The target is ribosomal protein L29 from the 50S subunit of Thermoplasma: MVKIMNDKMKELVRLSSESSALDRDIIEKQLEIKKRIMRVSGLISLYRIKKGSDPPVELLKIRDRLFNEYMKK

The starting binder is a nanobody: QVQLVEYGGGSVQAGGYLRLSCVASGSTFSIQATGWYRQAPGKERELVASIFSSGSTDYADSVKGRFTISRDNAKNTVYLQMNSLKPEDTAVYYCAAVAGLENLPLYWGQGTQVTVSS

This is the structural model for those sequences.
């Protein structure tokens, strides 16, 4: 492929996204926030499984803040 | 999988109050967060209040002390109590909810108009 096809795919993605650099930047920030939400949610689930109780409130507050950022756009 | 409907919009004089309702149906158990947004003509949509599954809340600075978000789980309803209304609060108000665990889709209501006359 694999390198040449990957480079072609990267260029096509760049060109299709170039219509608005601001819109692309917003989309990338949303994906990063989503990744952080999923990671924190996984830690909460593992804590509940291992300890049988809710995690410290600080971890729940981190998730709430990430949801708030996600909802802002 | 989640449907939201807003109620309670209308016209009031400055200094007045309104209470908006956002009634959820469908897979409501999966809702992680609900927010109230507003959009005035020619302006970007703005998140004004949020309530999370934990019960915590958050507010935009422009509405702190005047607006209160709350939830009644038995009715699958989120409320926005709007006090001390100002003409700049005039907008279409939308509720939206984040649901699920993996894709985190955002579900929207159709909106309800709030008009504040001076």

All structures and changes in binding described here are computed, and none has been checked by experiment. Residues are numbered sequentially along each chain, without an antibody numbering scheme.

The site is largely helical. The target's Phe67, Tyr70 and Met71 form a hydrophobic patch, met by the nanobody's CDR1 and CDR3 loops and by framework residues Tyr37 and Leu47. CDR2 hydrogen-bonds to the target's Asp64 and Asn68, while CDR3 reaches toward target Lys34, Ile37 and Met38.

Each mutant is built on the current lead, initially the starting nanobody, and its mutations are carried forward only if it does better.

## Mutant 1: Leu101Gly

Leu101 in CDR3 only grazes the target's Met38. How does Leu101Gly stack up against the current lead on binding?

Prediction: Roughly level. Glycine stays in marginal contact with the same methionine, which suggests that the leucine side chain contributes little.

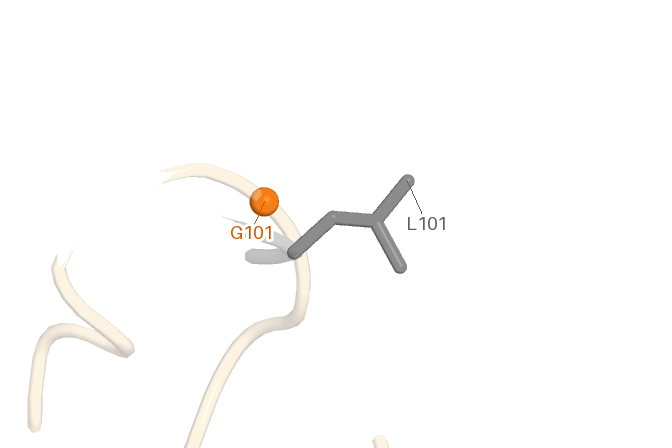
Leu101Gly, with no target residue near enough to draw; close-ups show old side chains in gray, new ones in orange and target residues in blue. These views use one predicted model apiece and draw its polar contacts as dashes; the description keeps to bonds found in a majority of the models.

## Mutant 2: Gln32Leu, Ala33Val, Val98Ala

In CDR1, Gln32 rests on target Phe67, and Ala33 on Phe67 and Met71. Val98 in CDR3 touches both, plus target Tyr70. Do Gln32Leu, Ala33Val and Val98Ala give better affinity than the current lead has?

Prediction: No, poorer affinity. No reliable bound arrangement emerges. Redistributing bulk over the hydrophobic patch may spoil the fit, though no single mutation can be blamed.

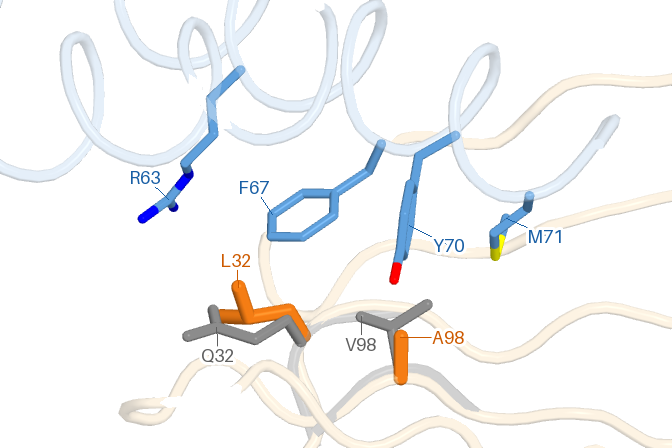
Val98Ala and Gln32Leu overlaid on the earlier pose, with target Arg63, Phe67, Tyr70 and Met71.

## Mutant 3: Phe52Asn

Phe52 in CDR2 lies against the target's Asp64, Phe67 and Asn68. Would Phe52Asn disrupt binding?

Prediction: Yes, binding is disrupted. The nanobody can no longer be placed with confidence. A small, polar amide probably cannot replace the broad surface that the ring lays along the helix.

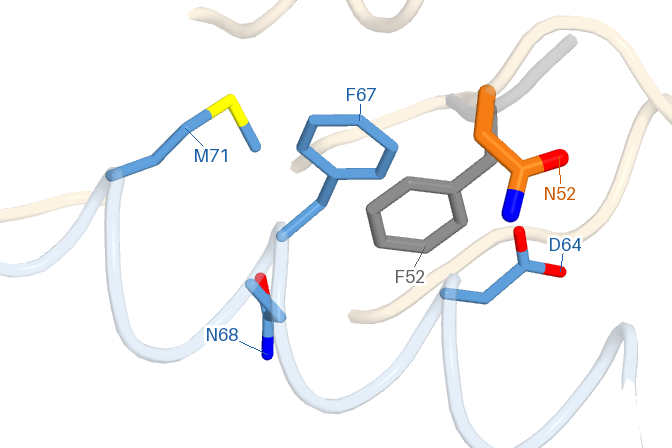
Phe52Asn overlaid on the earlier pose, with target Asp64, Phe67, Asn68 and Met71.

## Mutant 4: Ser50Lys, Phe52Tyr, Glu102Asp

Ser50 hydrogen-bonds to target Asn68, Phe52 covers target Asp64, Phe67 and Asn68, and Glu102 brushes target Met38. How does binding with Ser50Lys, Phe52Tyr and Glu102Asp compare with the current lead's?

Prediction: It falls behind. The new contacts are uncertain. A long, charged lysine may not fit where serine sits, but its effect is not isolated here.

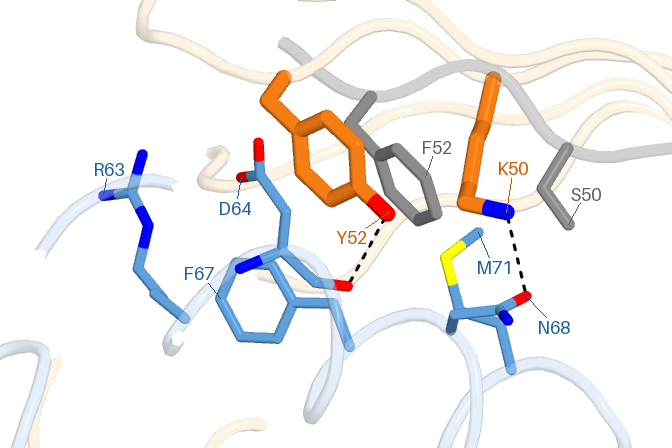
Phe52Tyr and Ser50Lys with target Arg63, Asp64, Phe67, Asn68 and Met71.

## Mutant 5: Ala33Arg

Ala33 tucks its methyl group against the target's Phe67 and Met71. Does Ala33Arg improve on the current lead's affinity?

Prediction: No, affinity is poorer. The complex has no dependable geometry. Arginine is likely too large and too polar for a spot bounded by two hydrophobic side chains.

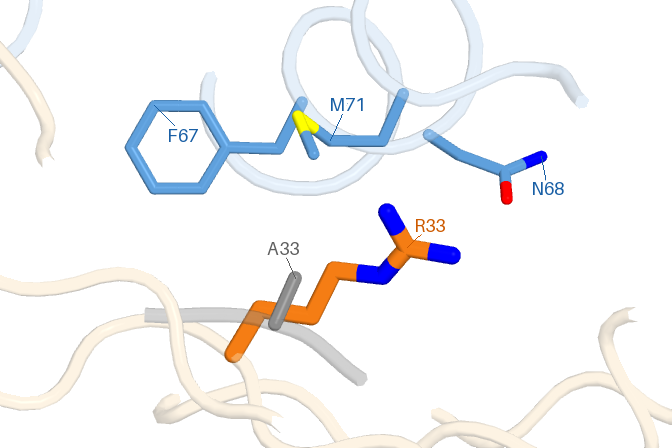
Ala33Arg with target Phe67, Asn68 and Met71.

## Mutant 6: Gln32Ser, Ala33Val, Asp58Asn

Gln32 and Ala33 sit on the hydrophobic patch, while Asp58 in CDR2 touches and hydrogen-bonds to target Asn68. Would Gln32Ser, Ala33Val and Asp58Asn together disrupt binding?

Prediction: Yes, binding suffers. There is no trustworthy structure to inspect. Both mutants containing Ala33Val fare worse, hinting at crowding, although each also carries other mutations.

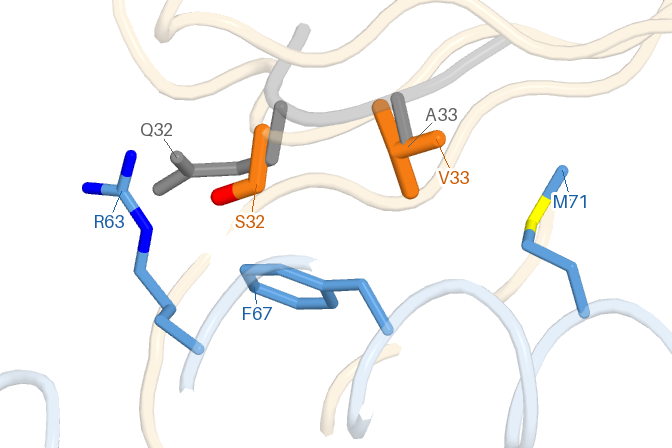
Ala33Val and Gln32Ser with target Arg63, Phe67 and Met71.

## Mutant 7: Thr34Gly, Phe52Tyr, Ser54Asp

Thr34 in CDR1 hardly reaches target Met71. Phe52 lies along the target helix, and Ser54 hydrogen-bonds to target Asp64. Where do Thr34Gly, Phe52Tyr and Ser54Asp leave binding relative to the current lead?

Prediction: Behind it. The binding geometry is unresolved. The new aspartate could repel the target's Asp64, and glycine could loosen CDR1.

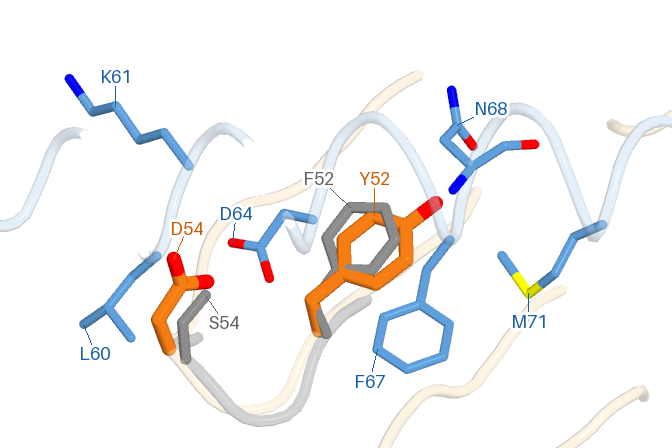
Phe52Tyr and Ser54Asp overlaid on the earlier pose, with target residues including Lys61, Asp64, Phe67 and Asn68.

## Mutant 8: Glu102Ser

Glu102 in CDR3 makes only glancing contact with target Met38. Does Glu102Ser give better affinity than the current lead has?

Prediction: No, about equal affinity. Serine skims the same residue, so neither the charge nor the length of glutamate seems important here.

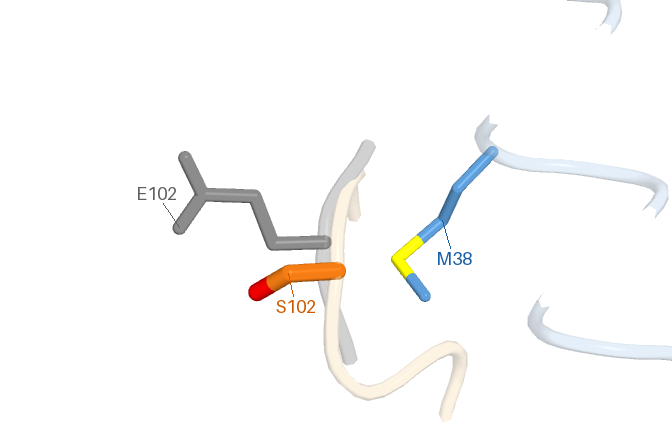
Glu102Ser with target Met38.

## Mutant 9: Phe52Tyr

Tyrosine adds a hydroxyl to the Phe52 ring, which contacts target Asp64, Phe67 and Asn68. Would Phe52Tyr alone disrupt binding?

Prediction: No, binding looks undisturbed. Tyr52 keeps those contacts and hydrogen-bonds to target Asn68. The nanobody's Ser50 loses its own bond to that residue and settles against target Met71, while Ser53 gains a hydrogen bond to target Arg63. These trades apparently even out, which points toward the accompanying mutations as the trouble in mutants 4 and 7. The current lead keeps Phe52.

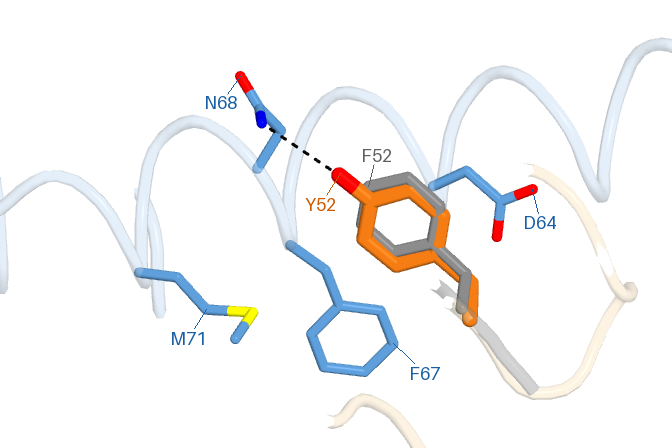
Phe52Tyr with target Asp64, Phe67, Asn68 and Met71.

## Mutant 10: Phe52Leu, Asp58Asn, Leu104Ile

Phe52 and Asp58 both touch target Asn68, and Leu104 in CDR3 leans on target Lys34, Ile37 and Tyr70. How does the mutant with Phe52Leu, Asp58Asn and Leu104Ile stack up on binding?

Prediction: Behind the current lead. No convincing complex forms in the model. Losing a flat ring or moving a side-chain branch could disturb packing, but the three effects cannot be separated.

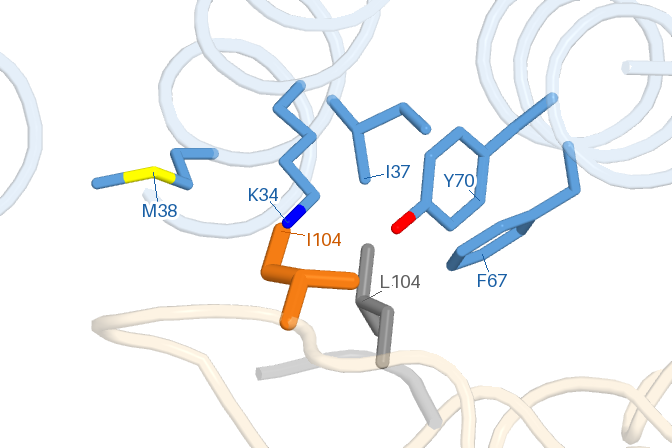
Leu104Ile with target Lys34, Ile37, Met38, Phe67 and Tyr70.

## Mutant 11: Leu101Trp

Leu101 lies at the fringe of the interface, just reaching target Met38. Does Leu101Trp raise affinity above the current lead's?

Prediction: No, affinity is about equal. Even tryptophan makes only that faint contact. With glycine also tolerated, this side chain probably points mostly into solvent.

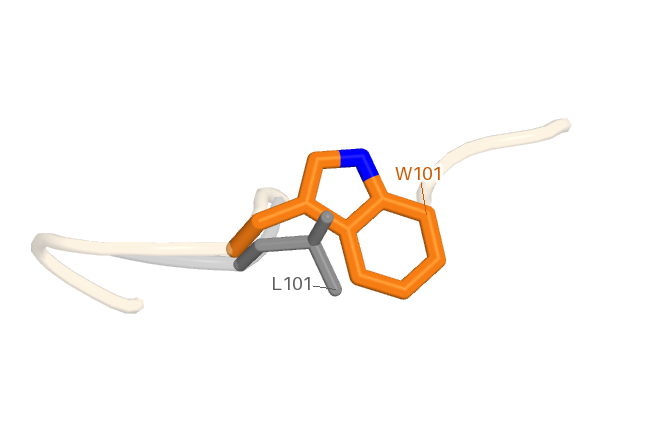
Leu101Trp, with no target residue close enough to show.

## Mutant 12: Ser50Ala

Ser50 in CDR2 hydrogen-bonds to target Asn68. Would removing its hydroxyl with Ser50Ala disrupt binding?

Prediction: Yes, binding is disrupted. The nanobody's placement becomes uncertain, and the missing hydrogen bond is a plausible cause. Mutant 9 loses that bond at no apparent cost, but there Tyr52 supplies a replacement.

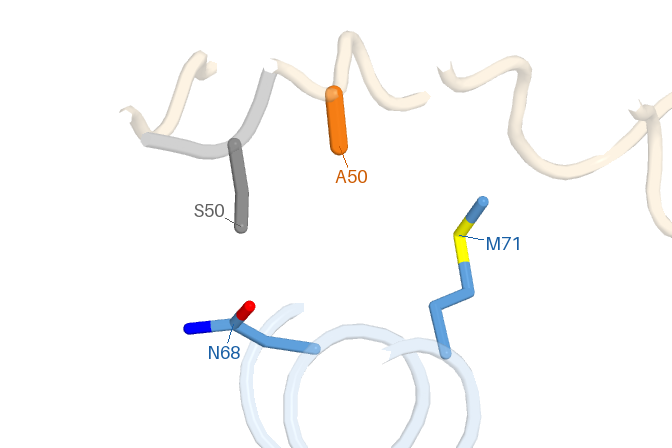
Ser50Ala with target Asn68 and Met71.

## Mutant 13: Leu104Phe

Leu104 touches target Lys34, Ile37 and Tyr70, and its backbone hydrogen-bonds to that tyrosine. How does Leu104Phe compare with the current lead on binding?

Prediction: Far ahead of it, and this mutant becomes the current lead. Phe104 nestles among target Ile37, Met38, Phe67 and Tyr70 and keeps the backbone bond. The nanobody's Asn103 adds a backbone hydrogen bond to target Tyr70, while Ala33 eases off target Phe67. The larger ring probably fills a hydrophobic hollow between the helical segments that leucine only partly occupies.

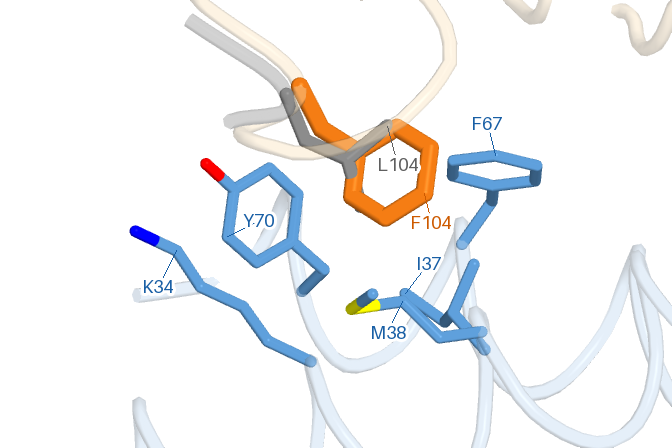
Leu104Phe with target Lys34, Ile37, Met38, Phe67 and Tyr70.

## Mutant 14: Phe104Tyr

Phe104 is now surrounded by target Ile37, Met38, Phe67 and Tyr70. Does Phe104Tyr give better affinity than the current lead has?

Prediction: No, much poorer affinity. Tyr104 gains a hydrogen bond to target Ser41 but loses its packing against Met38, and the nanobody's Asn103 loses its backbone bond to target Tyr70. Accommodating the hydroxyl likely shifts the ring, and one new bond may not repay the cost of stripping water from a polar group.

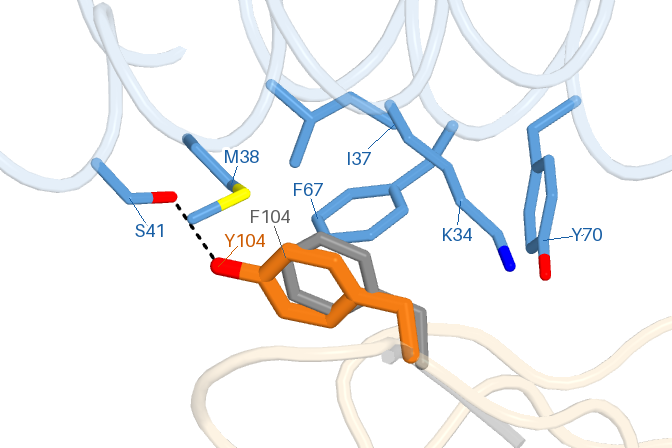
Phe104Tyr with target Lys34, Ile37, Met38, Ser41, Phe67 and Tyr70.

## Mutant 15: Ala33Glu, Gly35Arg, Ser56Arg

Ala33 now lightly touches target Phe67 and Met71, Gly35 grazes that methionine, and Ser56 hydrogen-bonds to target Asp64. Would Ala33Glu, Gly35Arg and Ser56Arg disrupt binding?

Prediction: Yes, severely. No contacts can be assigned with confidence. Two large, charged side chains beside the hydrophobic patch are plausible culprits, echoing Ala33Arg, though Ser56Arg may also contribute.

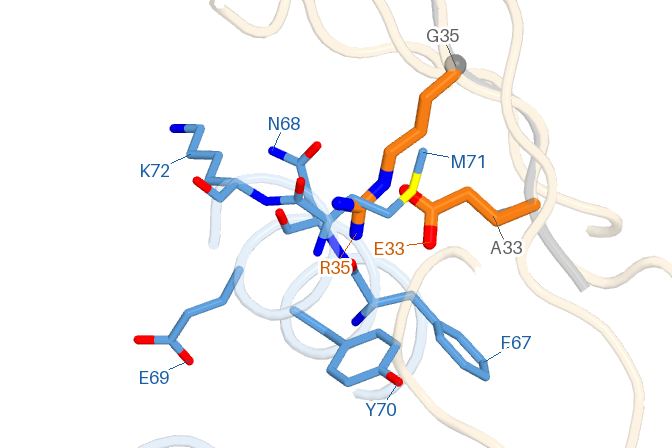
Ala33Glu and Gly35Arg overlaid on the earlier pose, with target residues Phe67 through Lys72.

## Mutant 16: Ser56Asn

Ser56 in CDR2 donates a hydrogen bond to target Asp64. How does Ser56Asn stack up against the current lead on binding?

Prediction: Ahead of it, so Ser56Asn joins Leu104Phe in the current lead. Asn56 bonds to the same aspartate, and the contacts alone do not explain the gain. The longer amide may meet the carboxylate at a better distance or angle.

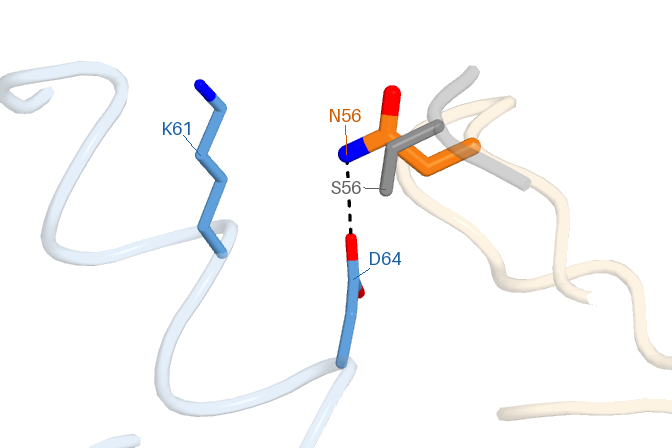
Ser56Asn with target Lys61 and Asp64.

## Mutant 17: Phe104His

In the current lead, Phe104 contacts target Lys34, Ile37, Met38, Phe67 and Tyr70. Does Phe104His improve affinity?

Prediction: No, affinity is far poorer. The model finds no reliable binding mode. Histidine is smaller and more polar than phenylalanine, and together with the tyrosine result this suggests that the hollow prefers a wholly nonpolar ring.

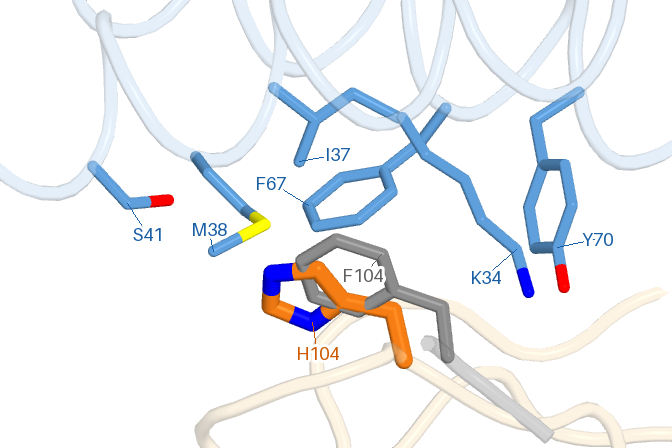
Phe104His with target Lys34, Ile37, Met38, Ser41, Phe67 and Tyr70.

## Mutant 18: Asn103Ser

Asn103 in CDR3 hydrogen-bonds through its backbone to target Lys34 and Tyr70. Would Asn103Ser disrupt binding?

Prediction: No, binding appears undisturbed. Serine retains both bonds, presumably because they do not depend on the side chain. Asn103 stays in the current lead.

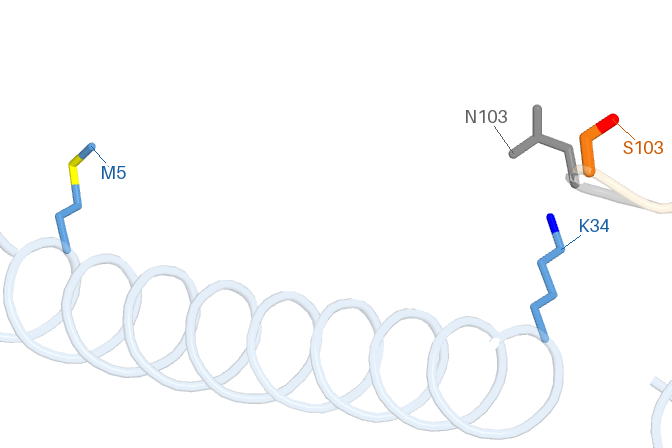
Asn103Ser with target Met5 and Lys34.

## Mutant 19: Phe29Ser, Asp58Asn, Leu106Met

Phe29 in CDR1 and Leu106 in CDR3 make no lasting target contact, while Asp58 touches and hydrogen-bonds to target Asn68. Where do Phe29Ser, Asp58Asn and Leu106Met put binding relative to the current lead?

Prediction: Ahead of it, and all three are kept. Met106 now rests on target Tyr70, Asn58 stays against target Asn68 without the hydrogen bond, and Ser29 remains out of steady contact. The added packing may explain the gain, but no mutation here is tested alone. Asp58Asn also appears in mutants 6 and 10, so belonging to a weaker combination does not rule a mutation out.

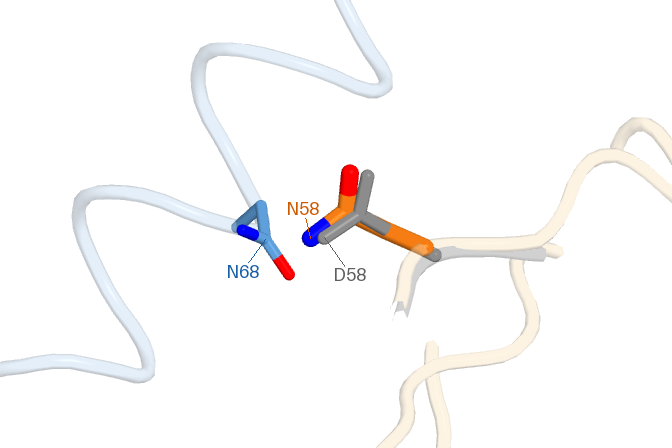
Asp58Asn with target Asn68.

## The resulting design

The best design overall is mutant 19: QVQLVEYGGGSVQAGGYLRLSCVASGSTSSIQATGWYRQAPGKERELVASIFSSGNTNYADSVKGRFTISRDNAKNTVYLQMNSLKPEDTAVYYCAAVAGLENFPMYWGQGTQVTVSS

It carries Phe29Ser, Ser56Asn, Asp58Asn, Leu104Phe and Leu106Met. Its predicted binding is far better than the starting nanobody's, with moderate confidence in the modelled interface.

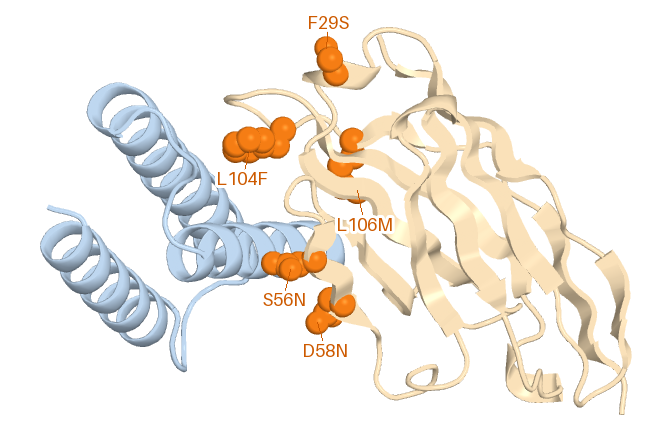
The final complex, with the target in pale blue, the nanobody in pale orange and the mutated side chains as orange spheres.

## What this target wants from a binder

Above all, the predictions favor phenylalanine at nanobody position 104, among target Ile37, Met38, Phe67 and Tyr70. Leucine, tyrosine and histidine all fall well short. The nanobody's Gln32, Ala33, Tyr37, Leu47, Val98 and Met106 cover the rest of the hydrophobic patch, though their individual contributions are mostly untested.

In CDR2, they favor an aromatic ring at 52, either phenylalanine or tyrosine, flanked by neutral hydrogen-bonding side chains: serine at 50 for target Asn68, and asparagine at 56 and probably serine at 54 for target Asp64. Nanobody positions 101 to 103 tolerate the single mutations tried but gain nothing from them.

The predictions argue against large, charged residues at nanobody position 33, losing the ring at 52 or the hydroxyl at 50, and adding polarity at 104, even when it brings a new hydrogen bond.